# Side-chain replacements in a minibinder against a Pseudoclavibacter HAD family phosphatase

An arginine on one helix of the target, a HAD family phosphatase from Pseudoclavibacter, stood out in a site otherwise rich in alanine and proline.

Target sequence: MSTPTPPEAVCWDLDGTLVDSERYWIESETALITAAGGSWSEREQRACVGAALDVMARHVIAAGVDASVPEVIRAVSAGVSRRYREQGVPWRPGVLALLTTLRDAGVPQAIVTMSHRDTAGHIAEQAPDDVFTTVVSGDQVPFGKPHPAPYETAVARLGVTASRTIAFEDSPTGIASATAAGLLTIGVPCVLDLPAADDHLVWPTLEGVTVADLQGLFRPRPPQAAPQGSGSARSSAGARLHDQATPAEDGTASPTMPHTRETDA

Starting minibinder, 85 residues: MTMATVAQMELETLPTKSLKDVLKDDKKELKKTKKQIKEAEKKVKKSGGSNPDEVLMLRALKIHYDRLKIKIKIAKELLEERAKQ

Predicted starting complex, target first:
Amino acid sequence: MSTPTPPEAVCWDLDGTLVDSERYWIESETALITAAGGSWSEREQRACVGAALDVMARHVIAAGVDASVPEVIRAVSAGVSRRYREQGVPWRPGVLALLTTLRDAGVPQAIVTMSHRDTAGHIAEQAPDDVFTTVVSGDQVPFGKPHPAPYETAVARLGVTASRTIAFEDSPTGIASATAAGLLTIGVPCVLDLPAADDHLVWPTLEGVTVADLQGLFRPRPPQAAPQGSGSARSSAGARLHDQATPAEDGTASPTMPHTRETDA
Amino acid sequence: MTMATVAQMELETLPTKSLKDVLKDDKKELKKTKKQIKEAEKKVKKSGGSNPDEVLMLRALKIHYDRLKIKIKIAKELLEERAKQ
């Protein structure tokens, strides 16, 4: 019988996924709007949850802020970064345990976020030691979520196979990005309900999730084939899996920062 | 979850004035992206596809272009629908 193998890597969205930070975003947006003499409804606030940064910025502008989209993004992101530093890092249930058990199982992990590298770096420093191999931030990719580039960059940096890599996400925008990059994508709702679909899973929480639960999502990797000419090599008792890892060398592209969605932190 | 589904979900939350701005800005970006694709295609052709960075950038630009087309179509449809109300 083939033994389940762990995922080759796990890629983590930051805001709403690793951390319950939507309150920081709403507060930062509201503070900017209020300072401009504007106001907005709870419905308008909810429309910004998990939205692409340019869409959020247009809502903020519509609410009375006289600034450009990039200026709004920078100001809101700066306010979020300040809140992380002053109020702490609100890890979601089950996240710290899973980060630790994945590290102990030898599974490389990445942050994949539209936040600026300074914000993402601060959060990574607050995590348990040695859990993140790399951090892909919004300023490091040519195009932001829902474009696949952020996750493709992470897969390339990690040197792994996209189809054997898990993405955790809390938003439709992020799920679209990860699925387009070919990752096995698990939505973990934070504020938004996430629609069921054929191209991703939805789990209600990460609390109690184990590495074994993640292993169970993949067909067993065939044992490393006995070298041809080693007639005594361990026989594969299981059928060879159809999941043939193409060399995961997608990371030969250098990220650039086009004018598309950009996360300031 | 597709880029088209996400674009629909996000754009339908915007006020009409903001949708008009999206349409204007994305049309301008579409023209810019089309030029970038032509330039990237020339580079890939010159190298015979041997530079992975050039190949990946061309792919990324084409995906971005397709996303802009989807957003423009959706924004137009939403504006037309709202004009009937």

All structures and binding outcomes here were computed rather than measured. In the starting model, binder helix 2 lay against that arginine, target R58. Helix 1 reached from target P172 to H59, and helix 3 followed the target loop bearing F143 and H147. Each mutant carried one binder replacement and was compared with the current lead, the best design up to that point.

## 1. R59->N

R59->N was a probable improvement in predicted binding. The arginine, on binder helix 3, had formed a salt bridge with target E152, whereas asparagine found no lasting partner. The contacts did not explain why giving up an ion pair helped. This mutant became the current lead.

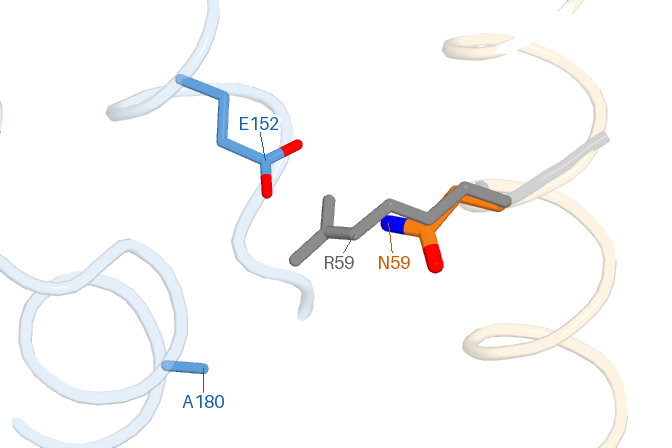
R59->N near target E152 and A180, with the old side chain in gray, the new one in orange and target residues in blue. Only one of the repeated predictions is pictured each time, with dashes for its possible hydrogen bonds; a bond that most other predictions lack is treated as absent in the text.

## 2. D21->Q

The predicted effect of D21->Q on binding was negligible. Aspartate and glutamine both only grazed target R58 from helix 2, suggesting that the negative charge here contributed little. The current lead kept D21.

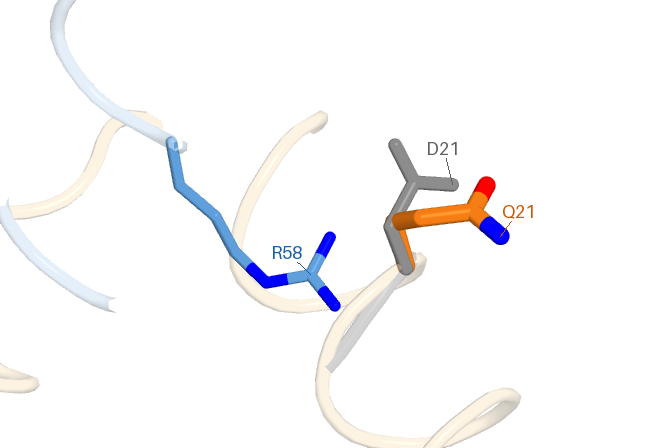
D21->Q beside target R58.

## 3. L14->Q

L14->Q probably impaired modelled binding. Leucine, in the loop after helix 1, had rested against target R58 and H59. Glutamine stayed against H59 and hydrogen-bonded to it and to the target V55 backbone, but left R58. Binder E10 also lost its packing with target A51, and binder P15 with target A62. The new hydrogen bonds apparently did not repay the lost nonpolar contact.

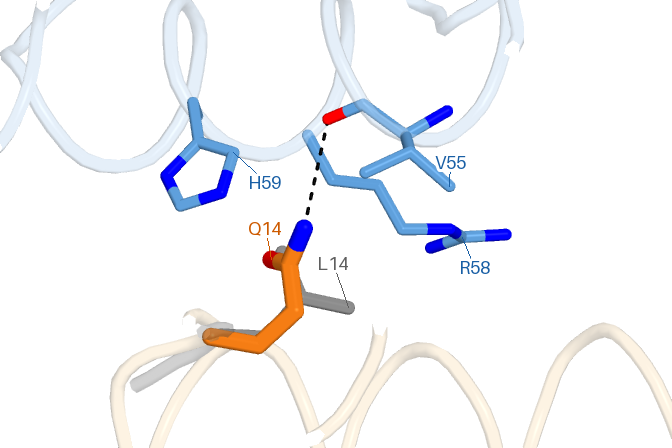
L14->Q with target V55, R58 and H59.

## 4. V22->W

V22->W was a probable setback for predicted binding. Valine on helix 2 had touched only target R58, while tryptophan spread across V55, R58 and H59, and the binder shifted. Binder D26 gained a salt bridge to target R58, but binder K71 brought a like charge near that arginine. Binder E10 lost its packing with target A51 and its hydrogen bonds to A52 and T173. The bulky ring seemed to fit only at the expense of the original pose.

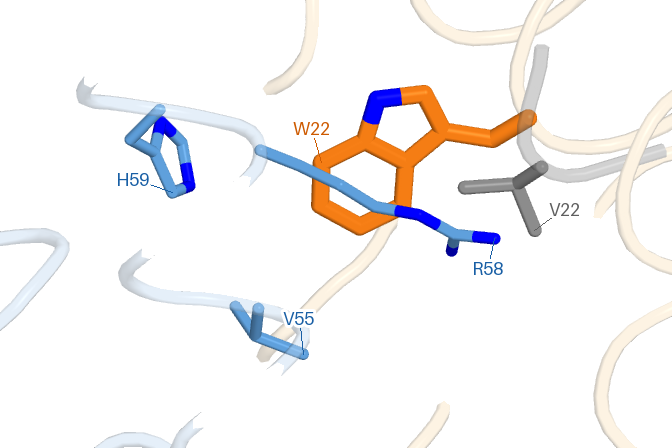
V22->W with target V55, R58 and H59.

## 5. L14->N

The computed effect of L14->N on binding was strongly unfavorable. The mutant could not be placed reliably on the target, so its contacts were unknown. Together with the glutamine result, this suggested that target R58 and H59 were better covered by a nonpolar side chain than by an amide.

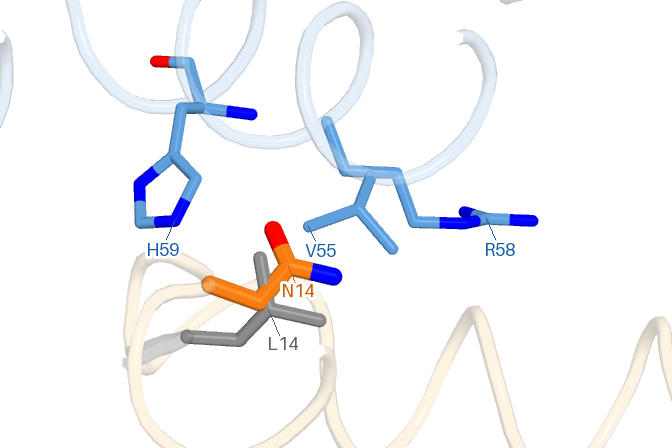
L14->N superimposed on the current lead's pose, with target V55, R58 and H59.

## 6. P15->I

P15->I was predicted to impair binding severely. Proline had lain against target A62, and the isoleucine mutant gave no dependable binding geometry. Because proline restricts backbone rotation, it may have held the binder loop, including L14, in a shape that suited the target helix.

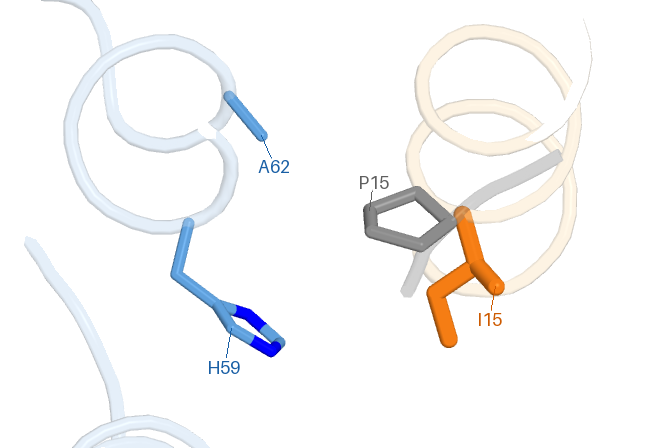
P15->I superimposed on the current lead's pose, with target H59 and A62.

## 7. A60->L

A60->L brought a large impairment in predicted binding. Alanine on helix 3 had contacted target F143 and made a backbone hydrogen bond to target H147. Leucine kept both interactions and added packing against target H147 and A149, so the contacts left the loss unexplained.

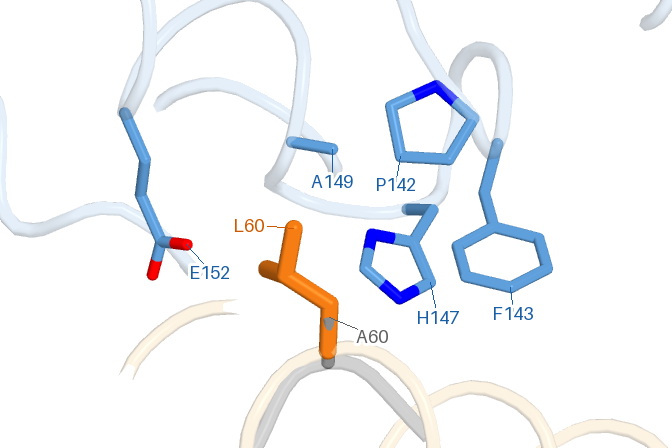
A60->L among target P142, F143, H147, A149 and E152.

## 8. S18->D

The modelled effect of S18->D on binding was unfavorable. Serine on helix 2 had brushed target R58 and A62, and aspartate brushed only R58, forming no salt bridge. Binder E10, L14 and P15 lost their packing against target A51, R58 and A62, respectively. The carboxylate may have unsettled the neighboring binder loop.

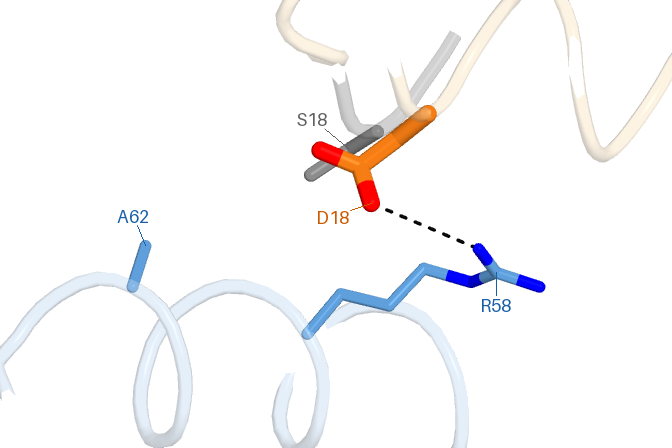
S18->D near target R58 and A62.

## 9. E10->L

E10->L was expected to weaken binding greatly. Glutamate on helix 1 had lain against target A51 and V55 while hydrogen-bonding to T173 and the A52 backbone. Leucine retained only the A51 contact, and binder P15 parted from target A62. A hydrocarbon side chain cannot accept hydrogen bonds, which likely accounted for much of the penalty.

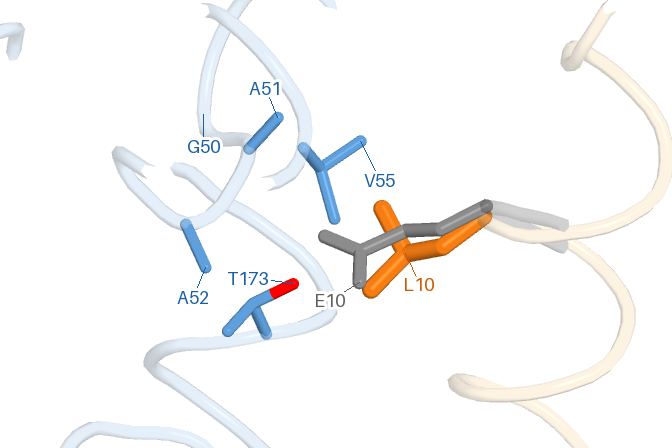
E10->L with target G50, A51, A52, V55 and T173.

## 10. A60->T

A60->T was a probable wash for predicted binding. Threonine preserved the contact with target F143 and the backbone hydrogen bond to target H147, and added packing against that histidine. Binder M57 lost a contact with target P142, perhaps offsetting the gain. The current lead was unchanged.

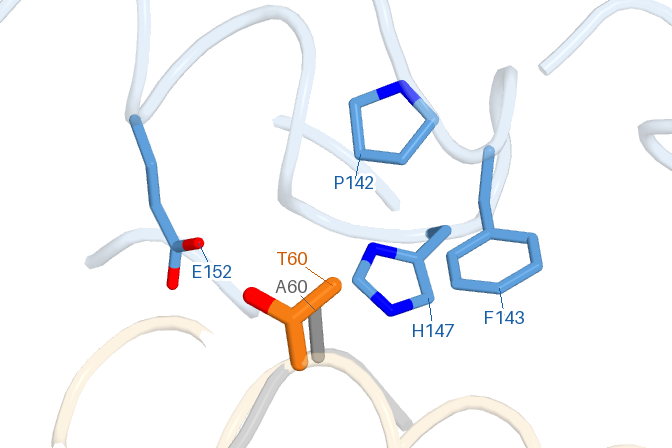
A60->T among target P142, F143, H147 and E152.

## 11. V22->A

The predicted effect of V22->A on binding was favorable. Alanine met target R58 as valine had, although binder P15 lost touch with target A62. Given the tryptophan result, a smaller side chain plausibly let helix 2 settle more easily against the arginine. The replacement joined N59 in the current lead.

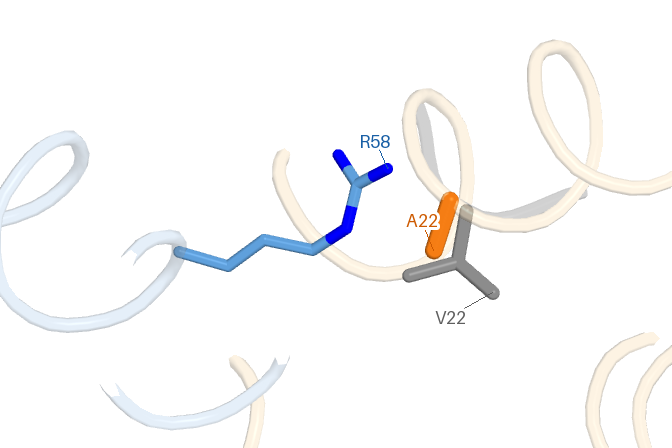
V22->A beside target R58.

## 12. A22->Y

A22->Y sharply impaired computed binding. Tyrosine maintained the contact with target R58 and added a hydrogen bond to target D54, but binder K71 lost its salt bridge to that aspartate. For a second time, an aromatic ring here appeared to disrupt interactions elsewhere.

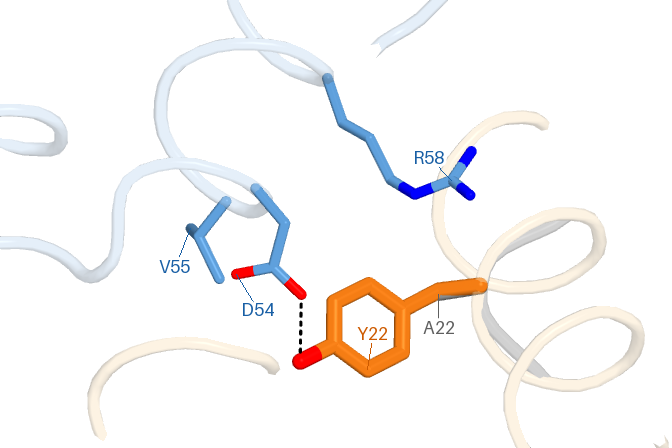
A22->Y with target D54, V55 and R58.

## 13. E10->Q

E10->Q was a probable impairment of modelled binding. Glutamine sat against target A51, A52 and V55 and kept the hydrogen bond to T173, but lost the one to the A52 backbone. As the two side chains are similar in size, the difference likely reflected the carboxylate's greater ability to accept hydrogen bonds.

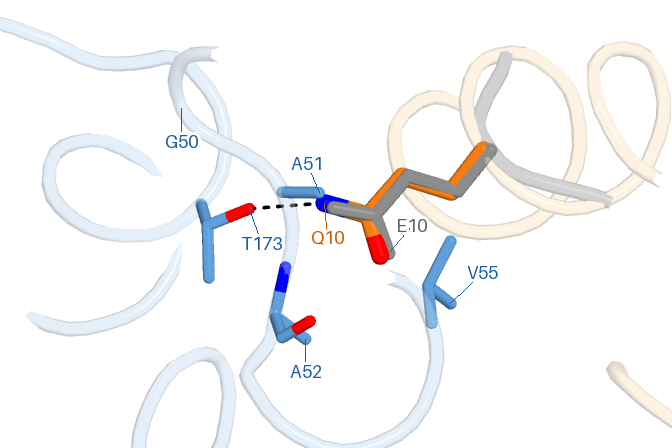
E10->Q with target G50, A51, A52, V55 and T173.

## 14. V6->F

The computed effect of V6->F on binding was unfavorable. Valine on helix 1 had covered target P172 and T173, and phenylalanine reached P146 and A176 as well. However, binder M1 lost its packing against target P172, I175 and A176. The ring seemed to compete for surface that the binder's N-terminus already occupied.

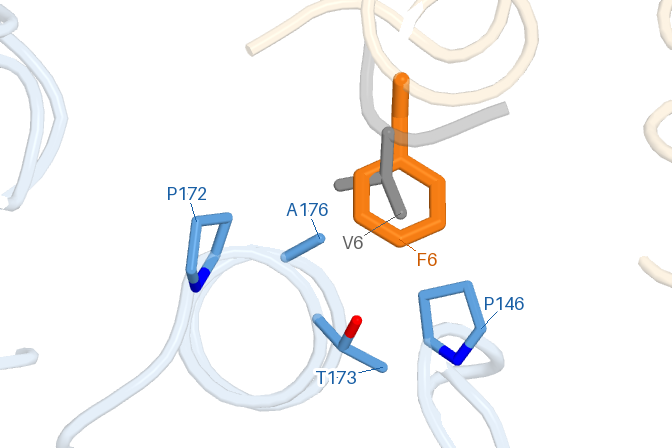
V6->F with target P146, P172, T173 and A176.

## 15. A60->W

A60->W probably improved predicted binding. Tryptophan kept alanine's contact with target F143 and its backbone hydrogen bond to H147. It also lay against target P142, H147 and A149 and hydrogen-bonded to E152. Since leucine had fared so poorly, the flat ring and its NH donor were a likelier explanation than bulk alone. This mutant became the current lead.

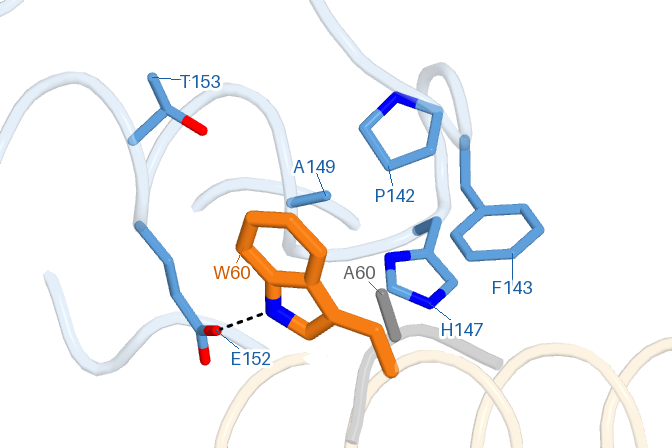
A60->W among target P142, F143, H147, A149, E152 and T153.

## 16. L61->M

L61->M was probably neutral for modelled binding. Both side chains leaned on target F143 from helix 3, and either apparently supplied enough nonpolar surface. The current lead kept L61.

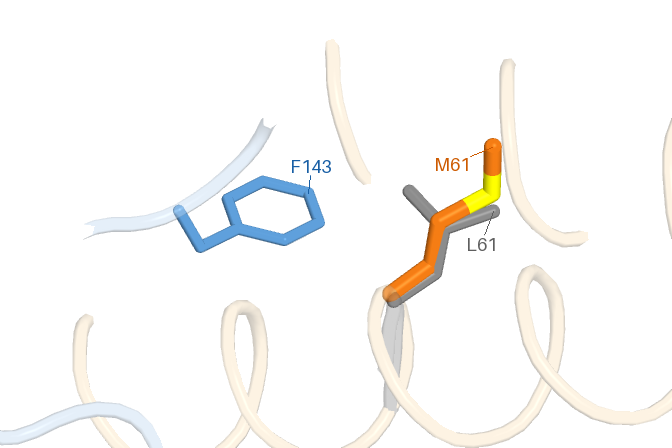
L61->M beside target F143.

## The best design and what the predictions favored

The highest-ranked design combined R59->N, V22->A and A60->W. Its interface was modelled with confidence, and its predicted binding was far better than that of the starting design.

Final sequence: MTMATVAQMELETLPTKSLKDALKDDKKELKKTKKQIKEAEKKVKKSGGSNPDEVLMLNWLKIHYDRLKIKIKIAKELLEERAKQ

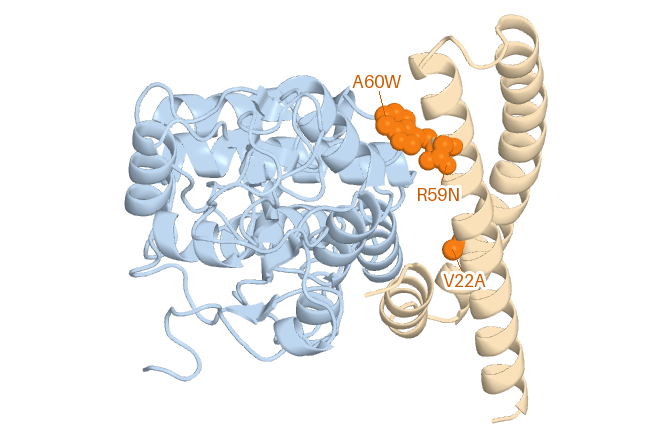
The whole final complex, with the target in pale blue, the binder in pale orange and side chains that differ from the start as orange spheres.

On binder helix 1, the predictions favored glutamate at position 10, hydrogen-bonded to both target T173 and the A52 backbone. They also favored a compact valine at position 6, which left binder M1 against target P172, I175 and A176. Along the target helix bearing R58, they preferred the binder's nonpolar L14 and rigid P15, with a small side chain at position 22. Binder D25 and K71 formed salt bridges to target R58 and D54 there, although neither was varied.

On helix 3, the predictions favored tryptophan at position 60, spanning the target's F143 loop and E152, and asparagine over arginine at position 59. Position 61 accepted leucine or methionine. They argued against amides at 14, isoleucine at 15, aspartate at 18, aromatic rings at 6 or 22, leucine at 60 and loss of the carboxylate at 10. Added contacts were often a poor trade when they displaced ones the binder already made.